# Reading a Nanobody Interface on a Lipoyl-Binding Domain, One Change at a Time

What makes one binder better than another against the same target? Here the target is a lipoyl-binding domain-containing protein from asterids, and the binder is a nanobody, a single antibody domain that usually grips with three loops, CDR1, CDR2 and CDR3. Every structure and every verdict below is computed; no experiment stands behind them.

Target sequence: MDEGLVLIQSPRVGYFRRSRTIKGKRAPPSCKEKQIVKEGQVLCYIEQLGGELPIESDVSGEVIKILLEDGDPVGYGDAVIAILPSFPGIKKLQ

Starting nanobody: QVQLVESGGGLVQAGGSLRLSCAVSGRTSSIELAGWFRQAPGKEREFVATIDWSSGSTLYADSVKGRFTISRDTAKNMVFLQMNSLKIEDTALYYCAVYILVRSPSGYKRTLEEYWGQGTQVTVSS

Here is the predicted structure of the unmutated complex.
């Protein structure tokens, strides 16, 4: 059933954040489950000692599962979000 | 059990350069990330730069890109910040910091512990 999922992996160590900080305030989450996202779209951030590294989707598709909670520690290569990819020749006509 | 000691701060004229050093001692075999931060009087601590310990990949604050370079020496457990083209607004107390990876007793949960130095003063004059 979940065959073909792409796991978005953290490229760096830090803490998983659902959003960035703007002027000292936490912004709304960058994505949510069931959302359709595009390749290159920012999904989340990795906080590194106060720096915030944006993590972009590798593919276009649907966010199936956000695998961590805001503030969870994350290591290099850890999966953070599962995406069900869209195929270029197939459109959802709903 | 991890200690960080910064050095290399001082007084410098605008347009000048300084090189900050940070010696990391203690249980250093598990360093995952190192970074530099700064705090000017009356302001909140500001991110400057980080470097991934194993890969050397870096991240910089927009305010310092192109002027500052973070580096590390994994054999000597040292972190550096080369600061060029210094501006008056770069005046601050500069801290180094590291993440150390710690595994839970079960071995399956990872946590990151943060360790901070005491800071070294950089003062840029006109």
């Amino acid at each position: 059933m979940d065959e073909g999922l792409v796991l978005i992996q953290s490229p760096r160590v830090g803490y998983f954040r659902r959003s960035r900080t703007i002027k000292g305030k936490r912004a709304p989450p960058s994505c949510k489950e069931k959302q359709i996202v595009k390749e290159g779209q920012v999904l989340c951030y990795i906080e590194q000692l106060g720096g915030e590294l944006p993590i972009e989707s590798d593919v276009s598709g649907e966010v199936i599962k956000i695998l961590l909670e805001d503030g969870d520690p994350v290591g290099y290569g850890d999966a953070v979000i599962a995406i069900l990819p869209s195929f270029p020749g197939i459109k959802k006509l709903q | 059990q991890v200690q960080l000691v910064e050095s290399g701060g001082g007084l410098v004229q605008a347009g000048g350069s300084l090189r900050l050093s940070c010696a990391v001692s203690g249980r250093t075999s598990s360093i995952e990330l190192a970074g530099w931060f700064r705090q000017a009087p009356g302001k909140e601590r500001e991110f400057v730069a980080t470097i991934d310990w194993s890969s050397g990949s870096t991240l910089y604050a927009d305010s310092v890109k192109g002027r500052f370079t973070i580096s590390r020496d994994t054999a000597k457990n040292m972190v550096f910040l080369q600061m060029n083209s210094l501006k008056i607004e770069d005046t601050a107390l500069y801290y180094c910091a590291v993440y150390i990876l710690v595994r839970s007793p079960s071995g399956y949960k990872r946590t990151l512990e943060e360790y901070w130095g005491q800071g070294t003063q950089v003062t840029v004059s006109s």

Residues are numbered straight along each chain as shown. How does the starting design sit? The model cannot settle on a position for it, so no contact can be trusted yet. It is the first reference, and each candidate is compared with the reference of its moment.

## First looks at CDR3 and CDR1

What happens if a tyrosine in CDR3 becomes a smaller, more polar ring, Y99H? Y99 has no dependable contact to lose, because the reference has no settled pose. Predicted affinity falls, and the reference stays. H99 has no reliable placement either, so the contacts cannot say why.

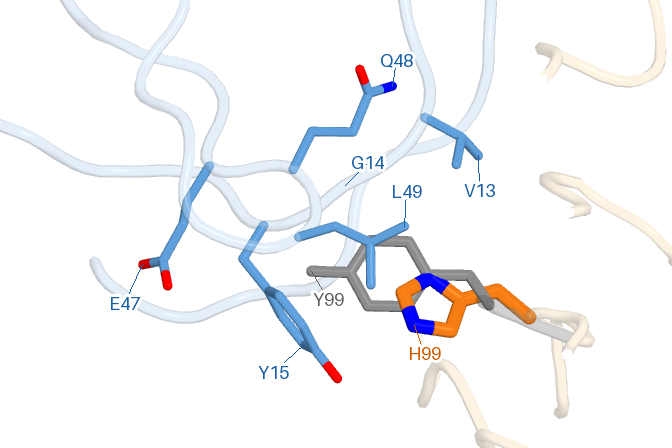
The change Y99H, with the old side chain in gray, the new one in orange and target residues including Y15, Q48 and L49 in blue. In every panel, a dashed line is a polar contact in that particular model; the text goes by what most predictions agree on, which may be fewer bonds.

And if a greasy residue in CDR1 gains a positive charge, L33K? L33, too, starts without a trustworthy contact. Again predicted affinity falls, and L33 is kept. The new pose is no clearer; perhaps the charge is costly to bury, but no contact shows it.

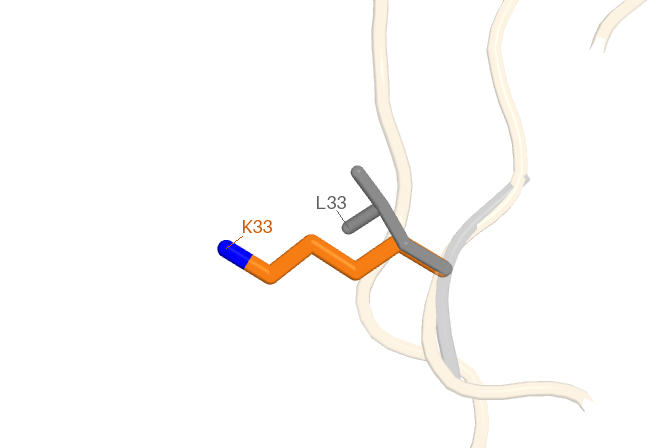
The change L33K, with the old binder laid onto the new pose and no target residue close enough to be drawn.

Back in CDR3, what does an aromatic ring with a hydroxyl offer in place of a leucine, L101Y? The leucine has no readable contact beforehand. This time predicted affinity rises, and Y101 joins the reference. The model now finds a pose, with Y101 resting against the target's V74 and G75. The likely reason is the broader surface of the ring.

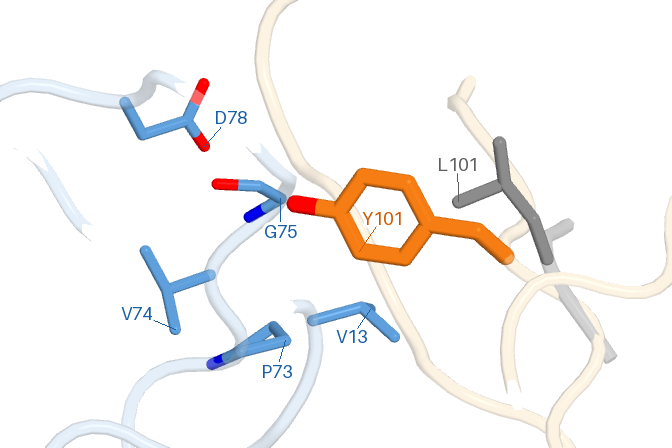
The change L101Y beside the target's V13, P73, V74, G75 and D78.

## CDR2 and the edge of CDR1

With a pose in hand, CDR2 can be read. What if two of its residues change together, D52T and L59Y? D52 only grazes the target's R12, while L59 sits against G51 and L53. Predicted affinity falls steeply, and the reference is unchanged. The pose dissolves. Losing a negative charge near R12 may matter, but the pair cannot be pulled apart.

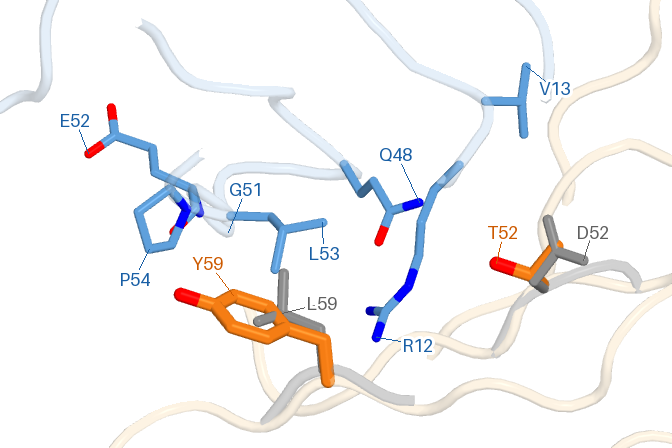
The changes D52T and L59Y, laid onto the earlier design's pose near the target's R12, G51, E52 and L53.

Can CDR1 tolerate a reversal of charge, E32R? In the reference, E32 lies against the target's V13. The model's answer is a large drop in predicted affinity, so E32 remains. No reliable contact survives. One plausible reason is that R12, next to V13 in the target, is already positive, and a second arginine would bring like charges near each other.

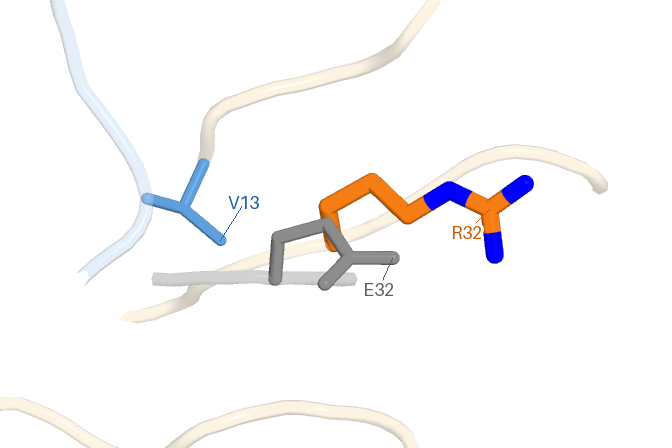
The change E32R beside the target's V13.

Position 59 comes up again, now alone: what does L59F do? The leucine still touches G51 and L53 of the target. Predicted affinity rises sharply, and F59 is carried forward. The new ring keeps both neighbors and adds E52. A larger, wholly nonpolar side chain probably covers more of this patch.

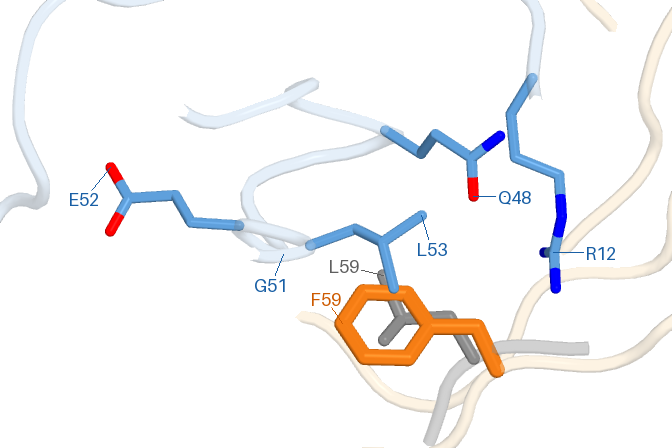
The change L59F beside the target's R12, Q48, G51, E52 and L53.

## Y99, L112 and the tight spot at G35

How much can one hydroxyl be worth? Y99F removes it and keeps the ring. Y99 now has a readable role: it lies against the target's G14, Y15, Q48 and L49, and its side chain hydrogen-bonds to the backbone of L49. Predicted affinity falls a long way, and Y99 stays. The pose is lost, which fits the loss of a hydrogen bond that phenylalanine cannot make.

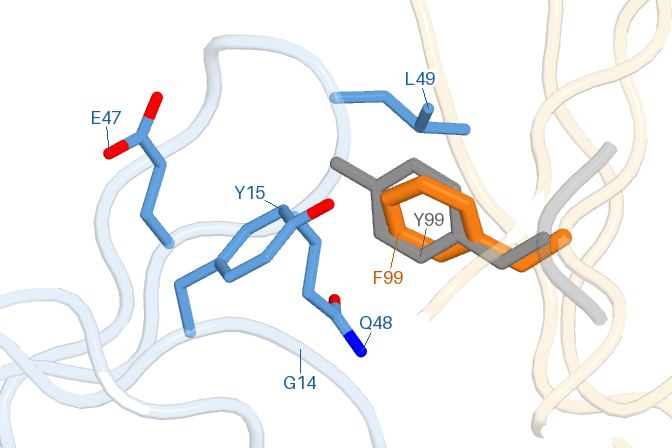
The change Y99F beside the target's G14, Y15, E47, Q48 and L49.

What if charge enters CDR3 at two places, Y99E and L112R? Y99 has the contacts just described; L112 sits on the target's G14 and Y15, and its own backbone hydrogen-bonds to Y15. Predicted affinity drops heavily, leaving the reference as it was. Neither new residue has a dependable contact. Swapping two largely nonpolar surfaces for charged ones probably hurts, though the share of each is unknown.

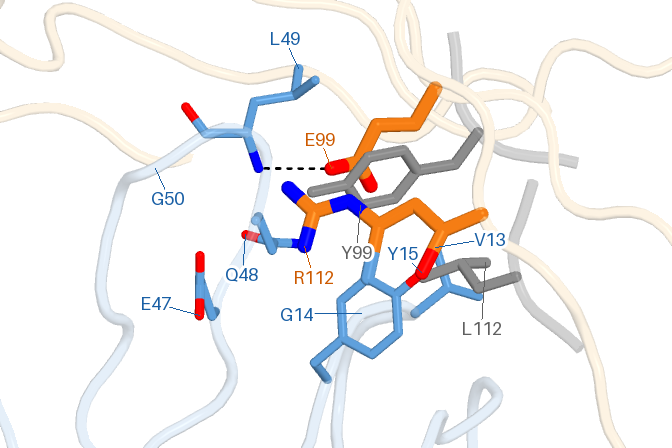
The changes Y99E and L112R beside the target's G14, Y15, Q48, L49 and G50.

Is there room for a single extra methyl group in CDR1, G35A? G35 makes only a glancing contact with the target's L49. Even so, predicted affinity falls far, and the glycine is retained. The pose disappears. The added bulk may be too much here, although so slight a contact does not fully explain so large a loss.

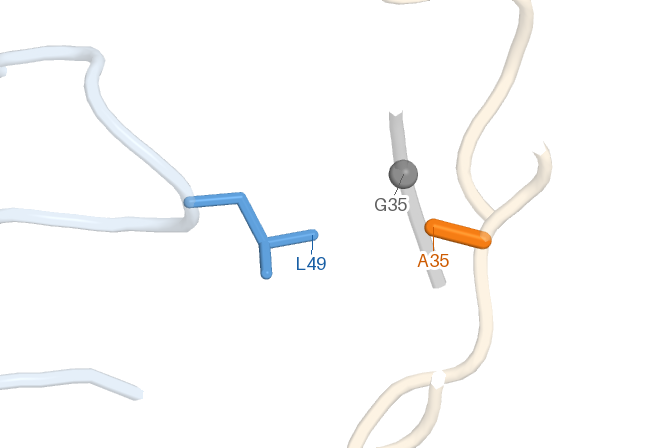
The change G35A beside the target's L49.

Now a pair in CDR3: what do Y108R and L112I do together? Y108 has no steady contact with the target, while L112 still covers G14 and Y15 and bonds to Y15 through its backbone. Predicted affinity rises, and both changes enter the reference. R108 also lacks a steady contact. I112 gives up the backbone bond but reaches V13, G14, Y15 and P73; elsewhere Y101 gains a hydrogen bond to the backbone of G75, and L33 leaves V13. The wider nonpolar contact of I112 may help, but nothing isolates it from R108.

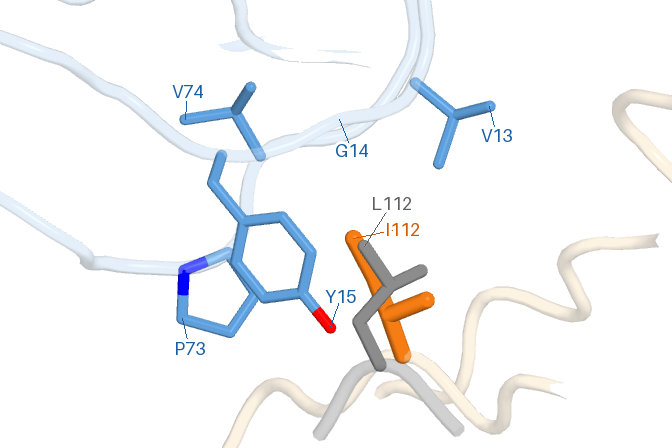
The change L112I beside the target's V13, G14, Y15, P73 and V74.

## The floor of the interface and the Y99 pocket

What if CDR1 is reshaped, one residue trimmed and its neighbor enlarged, L33V and G35M? L33 now rests on the target's Q48, and G35 still only brushes L49. Predicted affinity plunges, and the reference holds. Both contacts vanish with the pose. Methionine is much bulkier than glycine, so crowding is a fair suspicion, but the smaller V33 could also contribute.

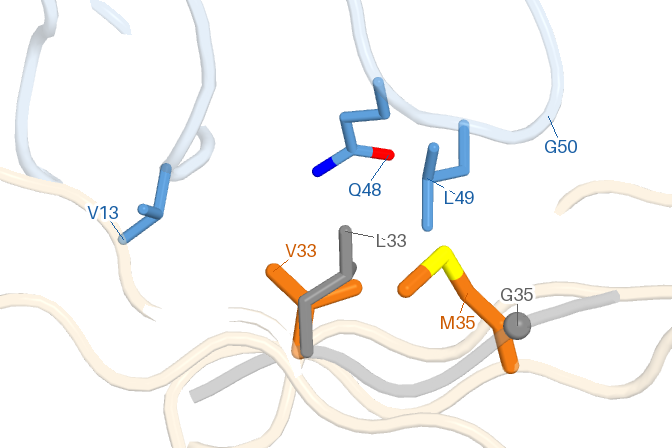
The changes L33V and G35M beside the target's V13, Q48, L49 and G50.

Could a flexible, nonpolar chain stand in for the tyrosine, Y99M? In the current reference Y99 touches V13, G14, Y15, Q48 and L49, and still bonds to the backbone of L49. Predicted affinity falls, and the tyrosine remains. M99 keeps V13, Q48 and L49 but loses G14, Y15 and the hydrogen bond, while L33 picks up V13. That fits a need for the ring, the hydroxyl or both.

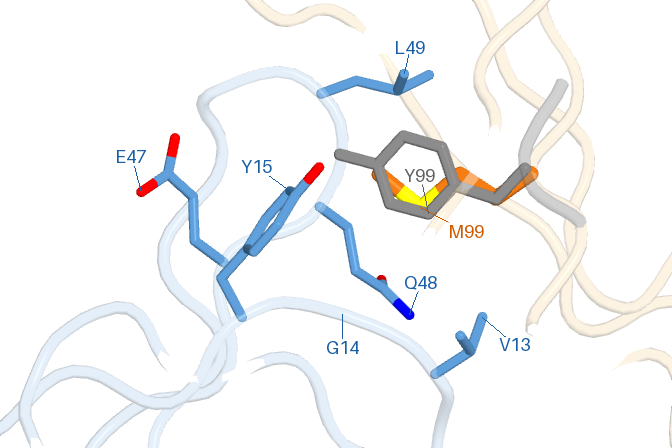
The change Y99M beside the target's V13, G14, Y15, Q48 and L49.

Does Y99F read differently on this newer reference? The tyrosine's contacts are the same as in the previous question. Predicted affinity falls severely, and Y99 keeps its place. This time the pose survives: F99 still meets V13, Q48 and L49, but G14, Y15 and the hydrogen bond are gone. L33 gains V13, and the binder's F37 and W116 gain L49, without making up the loss. The missing hydroxyl is the likely cause; why phenylalanine fares worse than methionine, the contacts do not show.

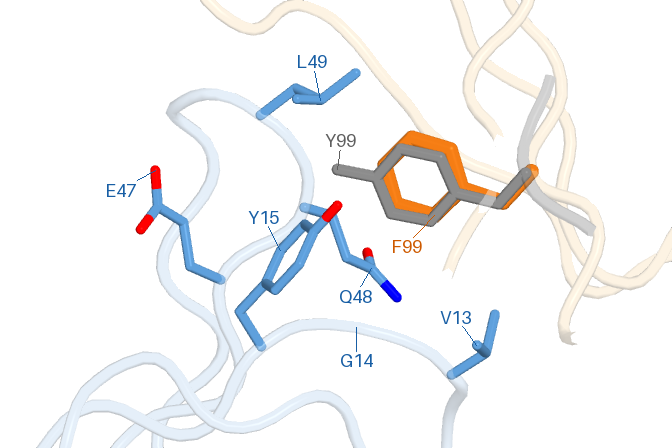
The change Y99F on the newer reference, beside the target's V13, G14, Y15, Q48 and L49.

## Y101, its neighbors and the last polar contact

What if two CDR3 residues both become leucine, Y101L and I112L? Y101 touches V13, P73, V74 and G75, and hydrogen-bonds to the backbone of G75 and to D78. I112 covers V13, G14, Y15 and P73. Predicted affinity collapses, and neither change is kept. L101 holds only V13, and L112 loses V13 but keeps the rest. L33 gains V13, and the backbone of the binder's T58 bonds to R12. Leucine cannot replace the tyrosine's side-chain hydrogen bonds, a likely part of the cost, though the two changes came together.

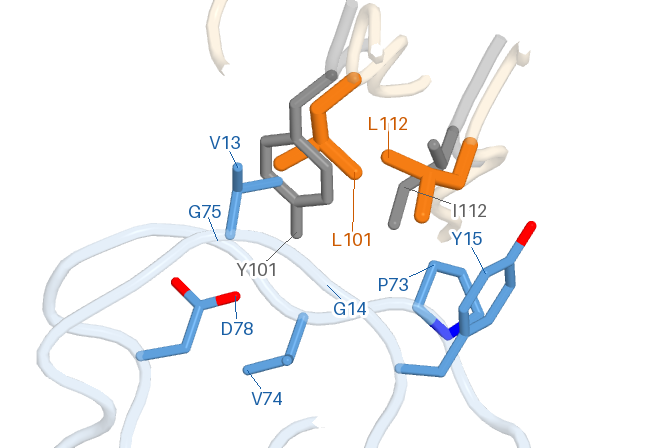
The changes Y101L and I112L beside the target's V13, Y15, P73, V74, G75 and D78.

What about Y101L with a larger residue in CDR2, T50Y? T50 hydrogen-bonds to the target's Q48 and also touches L49; Y101 has the contacts just listed. Predicted affinity again falls very far, so T50 and Y101 both stay. No trustworthy contact remains at either position. Losing Y101's hydrogen bonds would fit, but the bulk of Y50 may be just as much to blame.

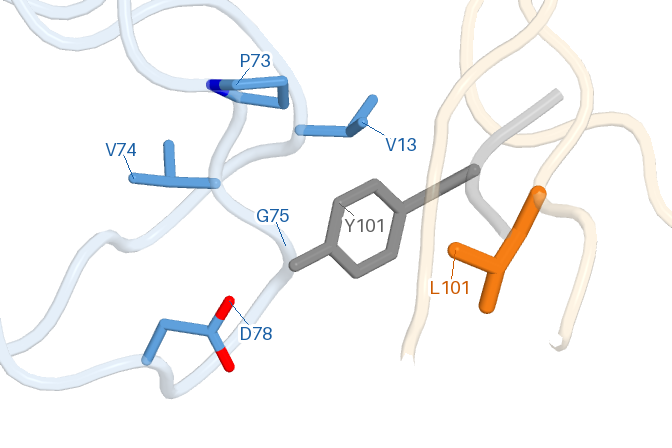
The change Y101L, laid onto the earlier design's pose beside the target's V13, P73, V74, G75 and D78.

Would more aromatic surface help, with E32Y and Y99W? E32 lies on V13, and Y99 has its wide set of contacts and its bond to L49. The prediction is a deep fall in affinity, and the reference is untouched. The pose is gone. Tryptophan is larger than tyrosine and may not fit, but E32Y clouds that reading.

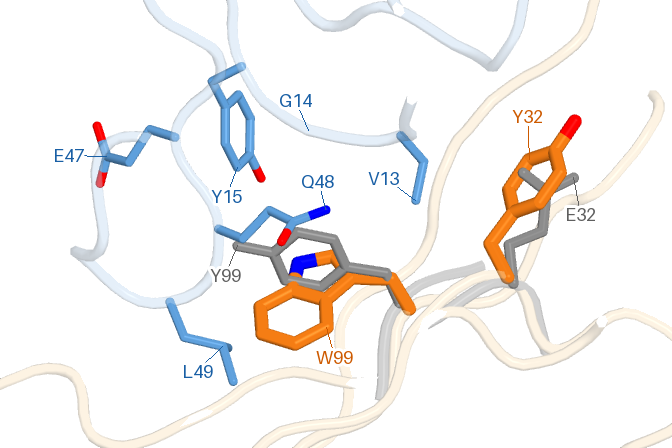
The changes E32Y and Y99W, laid onto the earlier design's pose beside the target's V13, G14, Y15, Q48 and L49.

Finally, can a nonpolar residue replace an acid near the end of CDR3, E114L? E114 both touches the target's Y15 and hydrogen-bonds to it. Predicted affinity falls drastically, and E114 is kept. L114 has no settled contact. Leucine's side chain cannot form that hydrogen bond, which is the simplest explanation.

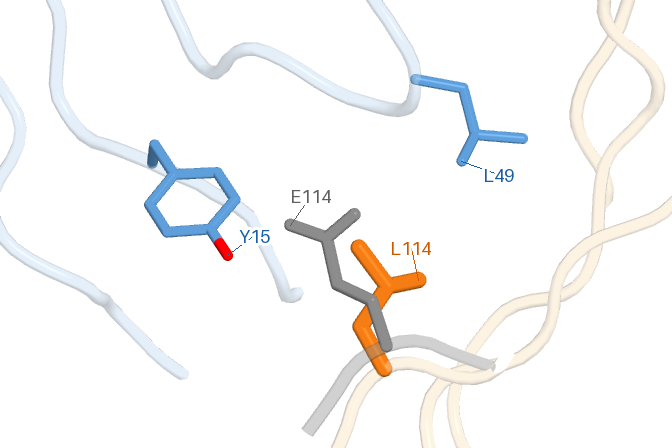
The change E114L, laid onto the earlier design's pose beside the target's Y15 and L49.

The best design overall is therefore the reference carrying L59F, L101Y, Y108R and L112I, with predicted affinity far above the start and a confident modelled pose.

Final nanobody: QVQLVESGGGLVQAGGSLRLSCAVSGRTSSIELAGWFRQAPGKEREFVATIDWSSGSTFYADSVKGRFTISRDTAKNMVFLQMNSLKIEDTALYYCAVYIYVRSPSGRKRTIEEYWGQGTQVTVSS

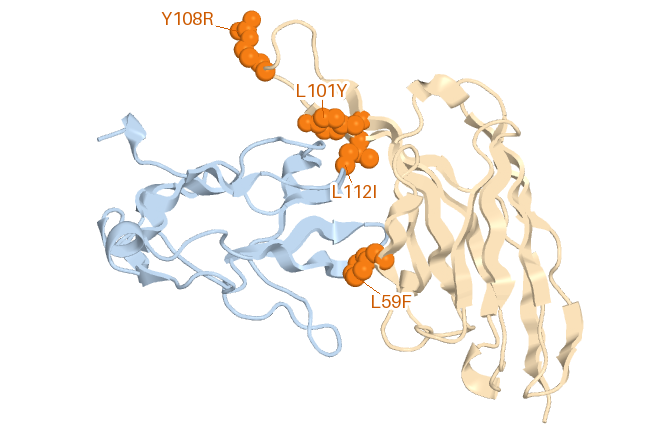
The whole final complex, with the target in pale blue, the binder in pale orange and the side chains that differ from the start as orange spheres.

## What this target wants from a binder

Which positions carry the interface? The predictions favor CDR3 as its center. Position 99 wants tyrosine: histidine, phenylalanine and methionine each lose on their own, while glutamate and tryptophan lose only in pairs. Position 101 also favors tyrosine, which beats leucine alone and reaches both the nonpolar patch around V74 and the acid D78. The binder's R103 and R110 form modelled salt bridges with D78 as well, though neither is tested. Position 112 seems to suit a nonpolar side chain, with isoleucine the current choice, but every change there came with another. Position 114 favors glutamate, which can bond to Y15.

Around that center, position 59 favors phenylalanine against G51, E52 and L53. Position 32 favors glutamate over arginine, and position 35 favors glycine. T50, which bonds to Q48, is best left alone, though its one replacement came with Y101L.

What should be avoided? The predictions speak against a positive charge at 32, added bulk at 35, and nonpolar replacements that give up the hydrogen bonds of Y99 or E114. A larger aromatic side chain is no sure gain: it helps at 59, yet the pair that brings W99 fails.